# Minibinder design against a Marchantia polymorpha LOB domain-containing protein

Target, the LOB domain-containing protein: MNRLEPNQVMGSNHDDVRAEKNIETFALGRCARCKYFDKMCDEFCVFAQIFPEAKRQSFLLVNDVYGEEQVENILHDVEPRLRETAAATLVLEAEARKKDPVHGITGIIEELNRQIDTLKKDLTKAQYTLLFGKPNAAL

Starting binder: DILEILEELKEKLAILYKIAEHEYTRLKKKGELDEEEEEIYLHRLNTYKTFYDKVKELKEEIEKN

Predicted structure:
């Protein structure tokens, strides 16, 4: 296989085609983060699937509230399965902080607590209906 | 499905805690938290943890029945 050694192409030659292909490959469909910073998405870009360009406004919001570096660190710290949920949660908290910088999402937490209380009532009613939906023949 | 809803809420609260923890740690290490700001972040951490535990206990109670 020594025939291939003379055909080695040094890196300074016709690599313009390869460079354009690499740029086109990575530049096509850049995520919101990379497009905003005029960067190329690499194969390890955590923003690629969770902040695509279509979610540019959501990315701008979380970047404004948290900063891109912190968002990236958080997304890497969650399990890959939870990254979409983490992105949605980041957006939710960022929206809450825009409306109420001091309390942020804690007002939303109180509403969720009320919804939990409602669900507990519904669960108790459903369990009772399941177990006692008709009179017990023994009674 | 109620158990699925509770699991999703628990996951979001865990994520909220992680977000607040990252923010607090970063700002604390840089010395960029005054006393009032530190109290805000510590309150967020406590709120998310307390509510996470409430949701977890509720989910476990439902699973027993």
């Amino acid at each position: 296989m020594n025939r291939l050694e003379p055909n080695q192409v040094m890196g300074s030659n016709h690599d313009d085609v390869r460079a354009e292909k690499n740029i086109e490959t990575f530049a096509l469909g850049r995520c919101a983060r990379c497009k905003y910073f005029d960067k190329m998405c690499d194969e390890f870009c955590v923003f690629a699937q969770i902040f695509p360009e279509a979610k540019r406004q959501s990315f701008l919001l979380v970047n404004d509230v948290y900063g891109e570096e912190q968002v990236e660190n958080i997304l890497h710290d969650v399990e890959p399965r939870l990254r979409e949920t983490a992105a949605a949660t980041l957006v939710l908290e960022a929206e809450a902080r825009k409306k109420d910088p001091v309390h942020g999402i804690t007002g939303i937490i109180e509403e969720l607590n009320r919804q939990i209380d409602t669900l507990k009532k519904d669960l108790t009613k459903a369990q009772y209906t399941l177990l006692f939906g008709k009179p017990n023949a023994a009674l | 499905d109620i158990l699925e809803i509770l699991e999703e809420l628990k996951e979001k609260l865990a994520i909220l805690y992680k977000i607040a923890e990252h923010e607090y740690t970063r700002l604390k290490k840089k010395g960029e938290l005054d006393e009032e700001e530190e109290e805000i972040y510590l309150h967020r951490l406590n709120t998310y943890k307390t509510f996470y535990d409430k949701v977890k206990e509720l989910k476990e109670e439902i699973e027993k029945n």

All structures and binding outcomes here came from computation, not from experiments.

## 1. E23A + L58R

E23A + L58R came out far behind the starting design in the prediction. The binder's Glu23, in helix 1, had touched the target's Tyr66 and Gln70 and formed a salt bridge with Arg97. Leu58, in helix 2, had rested against target Ile116 and Lys120. The variant could not be placed reliably on the target, and either replacement could have been responsible.

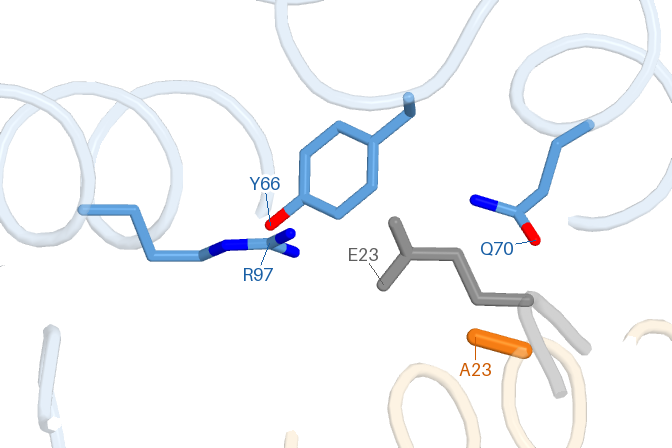
E23A beside target Tyr66, Gln70 and Arg97, with the old side chain gray, the new one orange and target residues blue. These views use one predicted model apiece and draw its polar contacts as dashes; only those that persist from model to model count as bonds in the text.

## 2. K18R

K18R finished level with the starting design in the prediction and was not kept. Lys18, in helix 1, had formed a salt bridge with the target's Asp77. Arginine hydrogen-bonded to that residue's backbone instead and still touched Val78, suggesting that either long, positive side chain suited the spot.

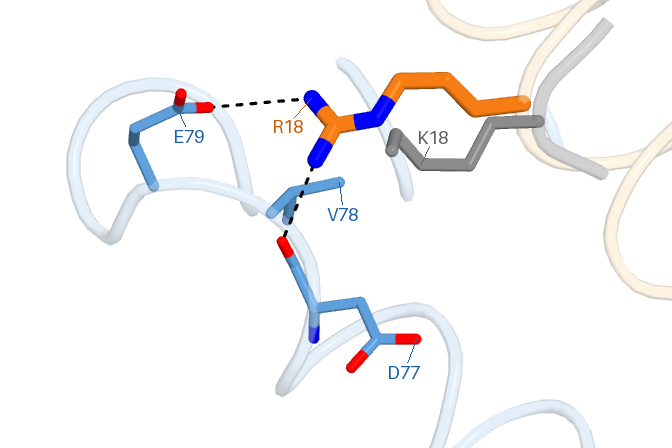
K18R with target Asp77, Val78 and Glu79.

## 3. E23L

The prediction put E23L far behind, again without a dependable binding arrangement. Like alanine, leucine could not pair with the target's Arg97. This single replacement suggested that the binder's acidic Glu23 mattered, despite lying near the like-charged target Glu93.

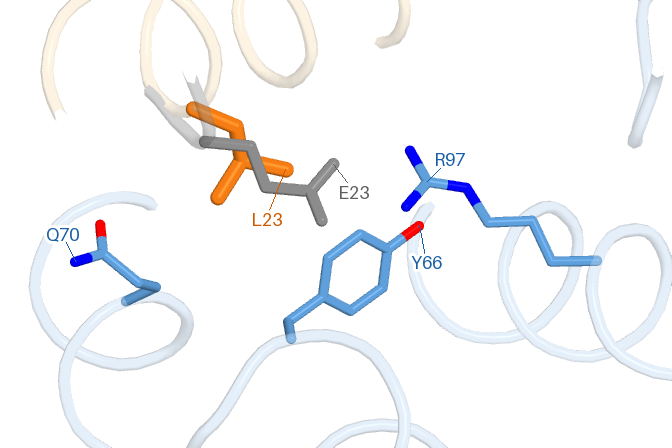
E23L with target Tyr66, Gln70 and Arg97.

## 4. K18E

K18E also came out far behind in the prediction. The salt bridge to target Asp77 disappeared, and glutamate only grazed Asp77 and Val78. The binder's His22 stopped packing against Asp77 too. Since arginine had been tolerated, repulsion between two negative charges was the likely cause.

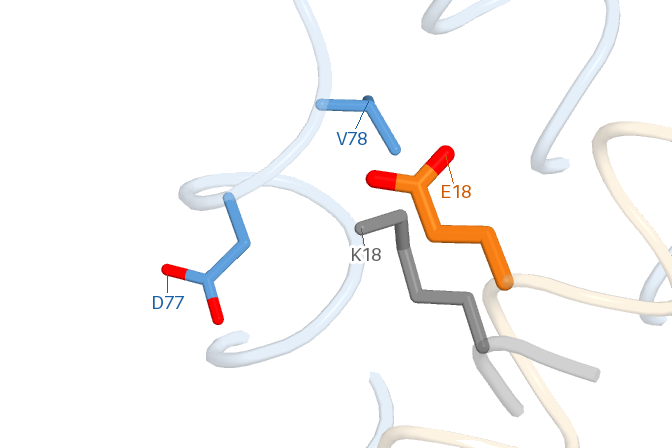
K18E with target Asp77 and Val78.

## 5. N65S

With N65S, the prediction was essentially unchanged, and the starting design stayed. Asn65, at the binder's C-terminus, had only brushed the target's Gln127, and serine made no lasting contact. There was apparently little to lose here.

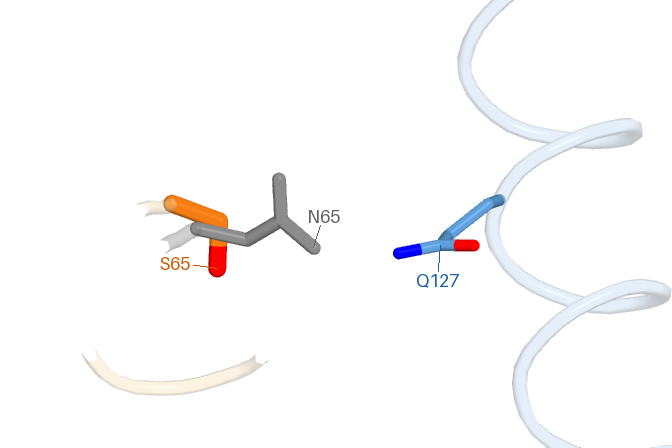
N65S with target Gln127.

## 6. R44K + Y48H

R44K + Y48H came out ahead in the prediction and became the working design. In helix 2, Arg44 had hydrogen-bonded to the backbone of target Pro101. Lysine bonded to the backbones of Val102 and His103 in the same loop and packed against His103 and Thr106, though it remained near the positive Arg97. Tyr48 had bonded to target Glu93 and touched Ile105 and Ile109, whereas histidine bonded to Thr106 and kept the Ile109 contact.

The binder also gained a hydrogen bond from His43 to target Glu110 and a salt bridge from Glu57 to target Lys120. The smaller side chains may have let helix 2 settle better, but neither replacement was tested alone.

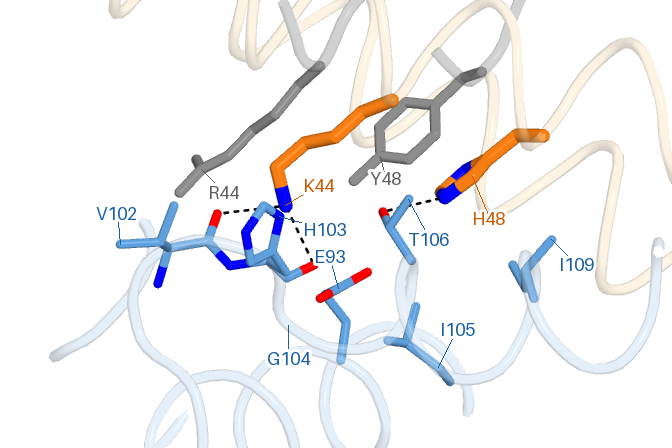
R44K + Y48H with target Glu93, Val102 through Thr106, and Ile109.

## 7. I15L + R26I

I15L + R26I fell behind the working design in the prediction. Both sat in helix 1. Ile15 had lain against the target's Thr85, Ala86 and Thr89, and leucine traded Thr89 for Val78. Arg26 had hydrogen-bonded to target Gln70, while isoleucine held no stable contact. Losing that bond was a plausible cost, though the two effects could not be separated.

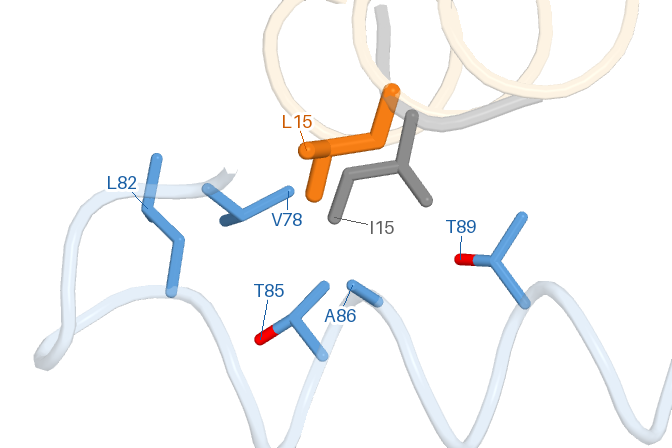
I15L with target Val78, Leu82, Thr85, Ala86 and Thr89.

## 8. I19M

The prediction placed I19M behind. Ile19, in helix 1, had fitted into a largely hydrophobic patch formed by target Tyr66, Ile74, Thr89 and Leu90. Methionine lost Tyr66 and reached Glu93, while the binder's Lys18 salt bridge and Arg26 hydrogen bond vanished. The longer, flexible side chain may have unsettled the helix.

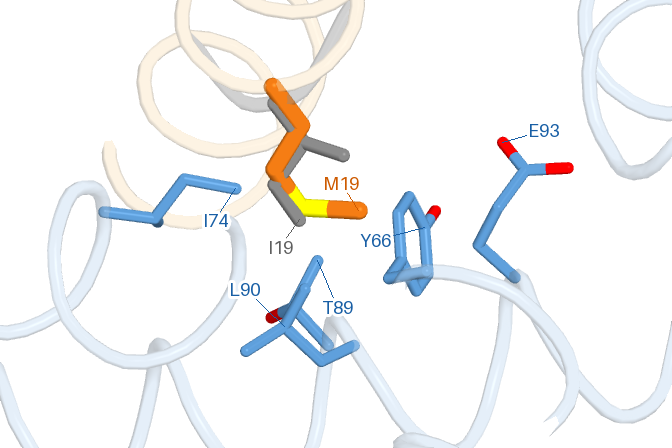
I19M with target Tyr66, Ile74, Thr89, Leu90 and Glu93.

## 9. Y41F + L58Y

Y41F + L58Y came out behind in the prediction. In helix 2, Tyr41 had only skimmed target Arg97, and phenylalanine had no consistent partner. Tyr58 extended leucine's contact with target Ile116 to Leu119, Lys120 and Leu123, adding bonds to the target's backbone. However, binder Ile40 lost its contact with Val102, and His43 and Lys44 each lost a hydrogen bond. Gains at one end of the helix may have been outweighed at the other.

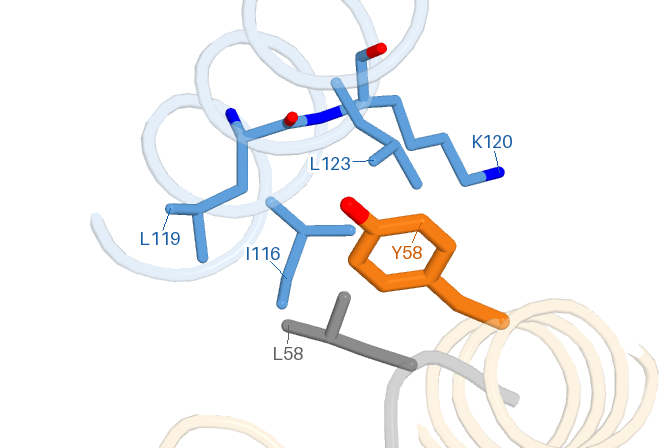
L58Y with target Ile116, Leu119, Lys120 and Leu123.

## 10. E11Q + R26S

In the prediction, E11Q + R26S trailed the working design. Glu11, in helix 1, had formed a salt bridge with the target's Arg81, which neutral glutamine merely grazed. Serine at binder position 26 scarcely reached target Gln70. Either lost polar interaction could have explained the result.

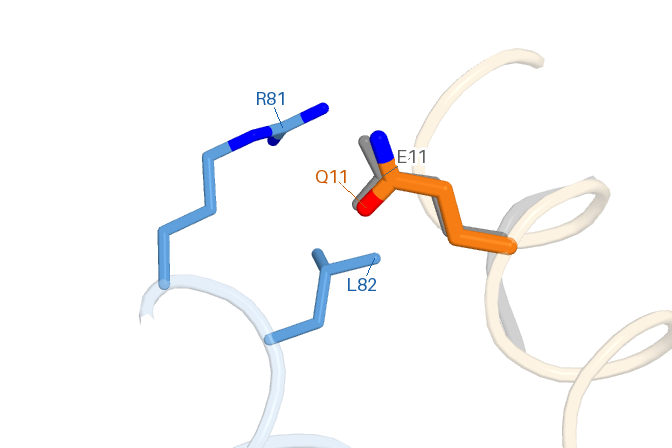
E11Q with target Arg81 and Leu82.

## 11. E11D + I19V

E11D + I19V likewise ended up behind in the prediction. Aspartate kept the charge but touched target Leu82 instead of pairing with Arg81, probably for lack of reach. Valine kept three of isoleucine's target partners but lost Thr89. Both side chains were one carbon shorter, and either could have loosened the fit.

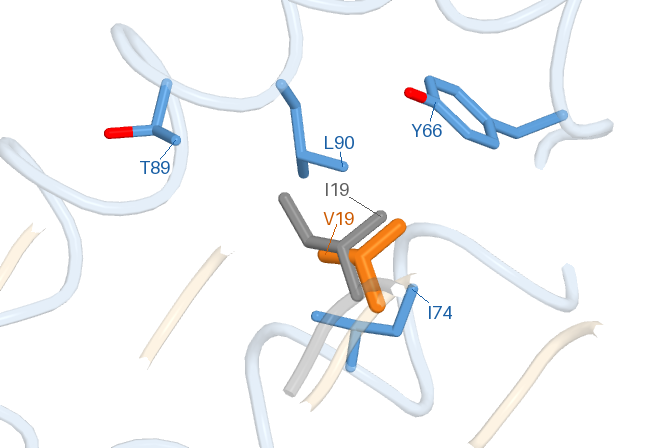
I19V with target Tyr66, Ile74, Thr89 and Leu90.

## 12. H43Y

H43Y came out even in the prediction and was not adopted. Tyrosine preserved the hydrogen bond from helix 2 to the target's Glu110 and added packing against it, amid scattered gains and losses elsewhere. Either polar ring seemed able to serve here.

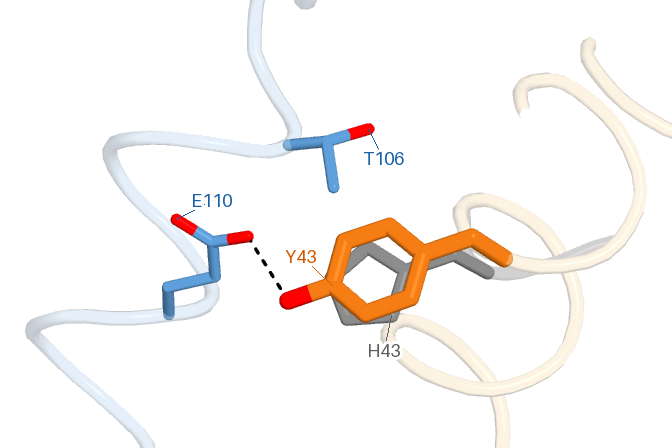
H43Y with target Thr106 and Glu110.

## 13. H22L

H22L landed behind in the prediction. Like His22, leucine packed from helix 1 against target Ile74 and Asp77, but it could not hydrogen-bond to Asp77. The binder's Lys18 also lost its salt bridge there, so the acidic residue was probably left short of polar partners.

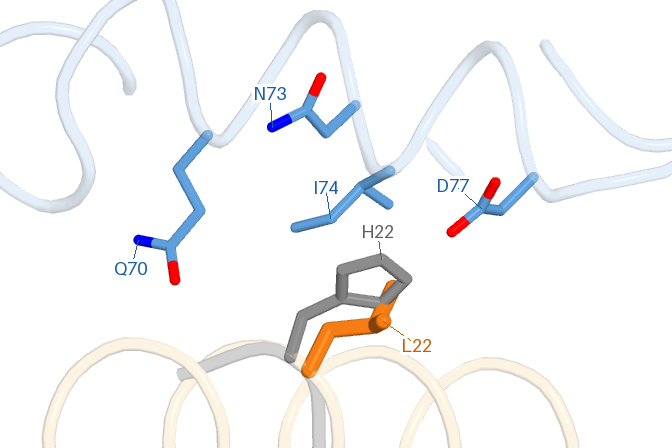
H22L with target Gln70, Asn73, Ile74 and Asp77.

## 14. K12I

K12I came out ahead in the prediction and joined R44K + Y48H in the working design. Lysine and isoleucine alike made only glancing contact from helix 1 with target Thr85 and Thr89. The neighboring Glu11 gained packing against target Leu82, but it had also done so in variants that did not improve. The contacts did not explain the gain.

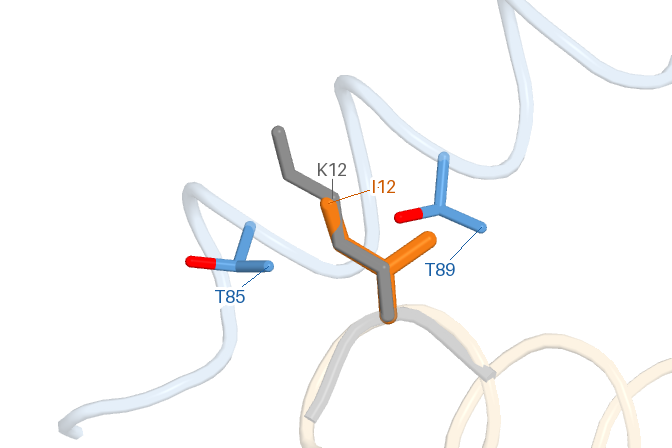
K12I with target Thr85 and Thr89.

## 15. F51H

The prediction left F51H behind the new working design. Phe51, in helix 2, had covered the target's Ile109, Leu112, Asn113 and Ile116. Histidine picked up Glu110 but lost Leu112 and Ile116, and binder Thr47 and His48 came away from Ile109. A smaller, polar ring apparently suited this hydrophobic stretch less well.

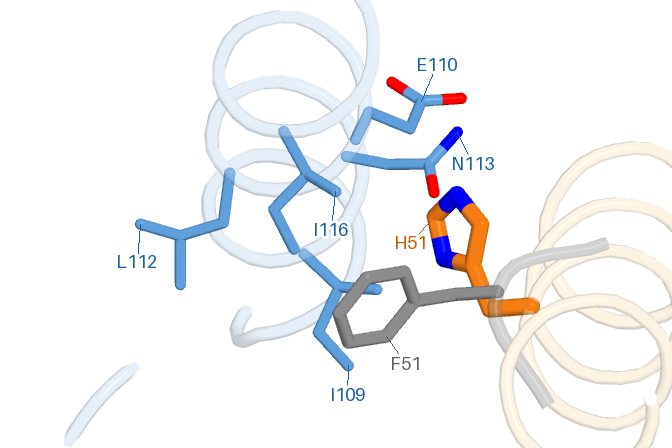
F51H with target Ile109, Glu110, Leu112, Asn113 and Ile116.

## 16. T47V

T47V made no real difference in the prediction, so Thr47 stayed in helix 2. Valine, of nearly the same shape, touched the same target residues, Thr106, Ile109 and Glu110. The threonine hydroxyl appeared dispensable.

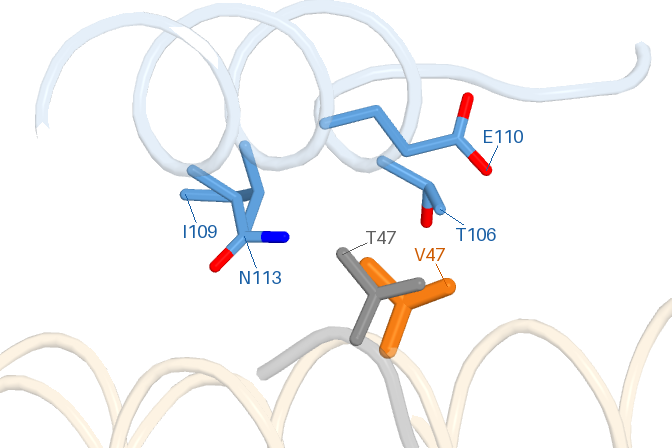
T47V with target Thr106, Ile109, Glu110 and Asn113.

## 17. R26T

R26T came out behind in the prediction. Threonine hardly reached target Gln70, and the binder's His22 lost its packing against Asp77. This single replacement supported what the pairs containing isoleucine and serine had suggested: position 26 probably needed arginine's length and hydrogen bonding.

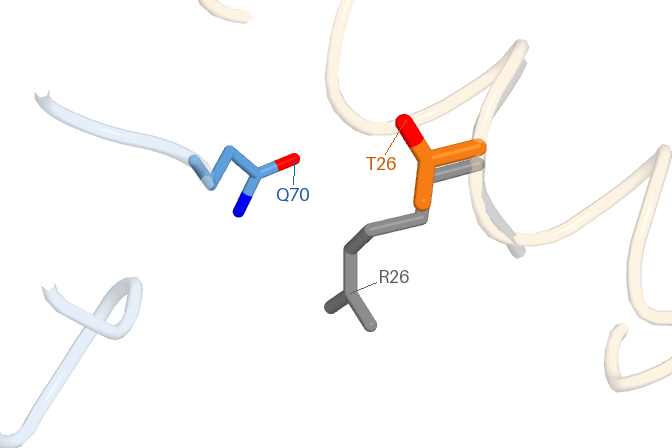
R26T with target Gln70.

## The final design

The best design carried K12I + R44K + Y48H and came out ahead of the start, with a confidently predicted interface.

Final binder: DILEILEELKEILAILYKIAEHEYTRLKKKGELDEEEEEIYLHKLNTHKTFYDKVKELKEEIEKN

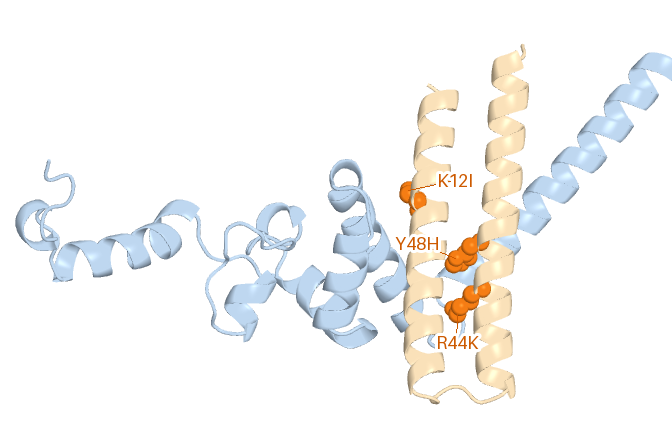
The final complex, with the target pale blue, the binder pale orange and the changed side chains as orange spheres.

## What the predictions favored

On binder helix 1, the predictions favored hydrophobic contacts flanked by polar partners for the target. Ile19 filled the patch around Tyr66, Ile74 and Leu90, with Ile15 and Leu16 packed nearby. Glu23 paired with Arg97, lysine or arginine at 18 and histidine at 22 met Asp77, and Arg26 reached Gln70. Glu11 paired with Arg81, though its contribution was never isolated. Isoleucine was preferred to lysine at 12, for unclear reasons.

On helix 2, they favored Lys44 and His48 together, facing the target's Val102 to Thr106 stretch, and a large hydrophobic ring at 51 against Ile109, Leu112 and Ile116. Position 43 accepted histidine or tyrosine, and 47 threonine or valine.

The costliest predicted changes were removing Glu23 and placing an acid at 18. Shorter side chains at 26, leucine at 22, methionine at 19 and histidine at 51 were also disfavored. Extra contacts at the edge of the site did not guarantee a gain when others were lost.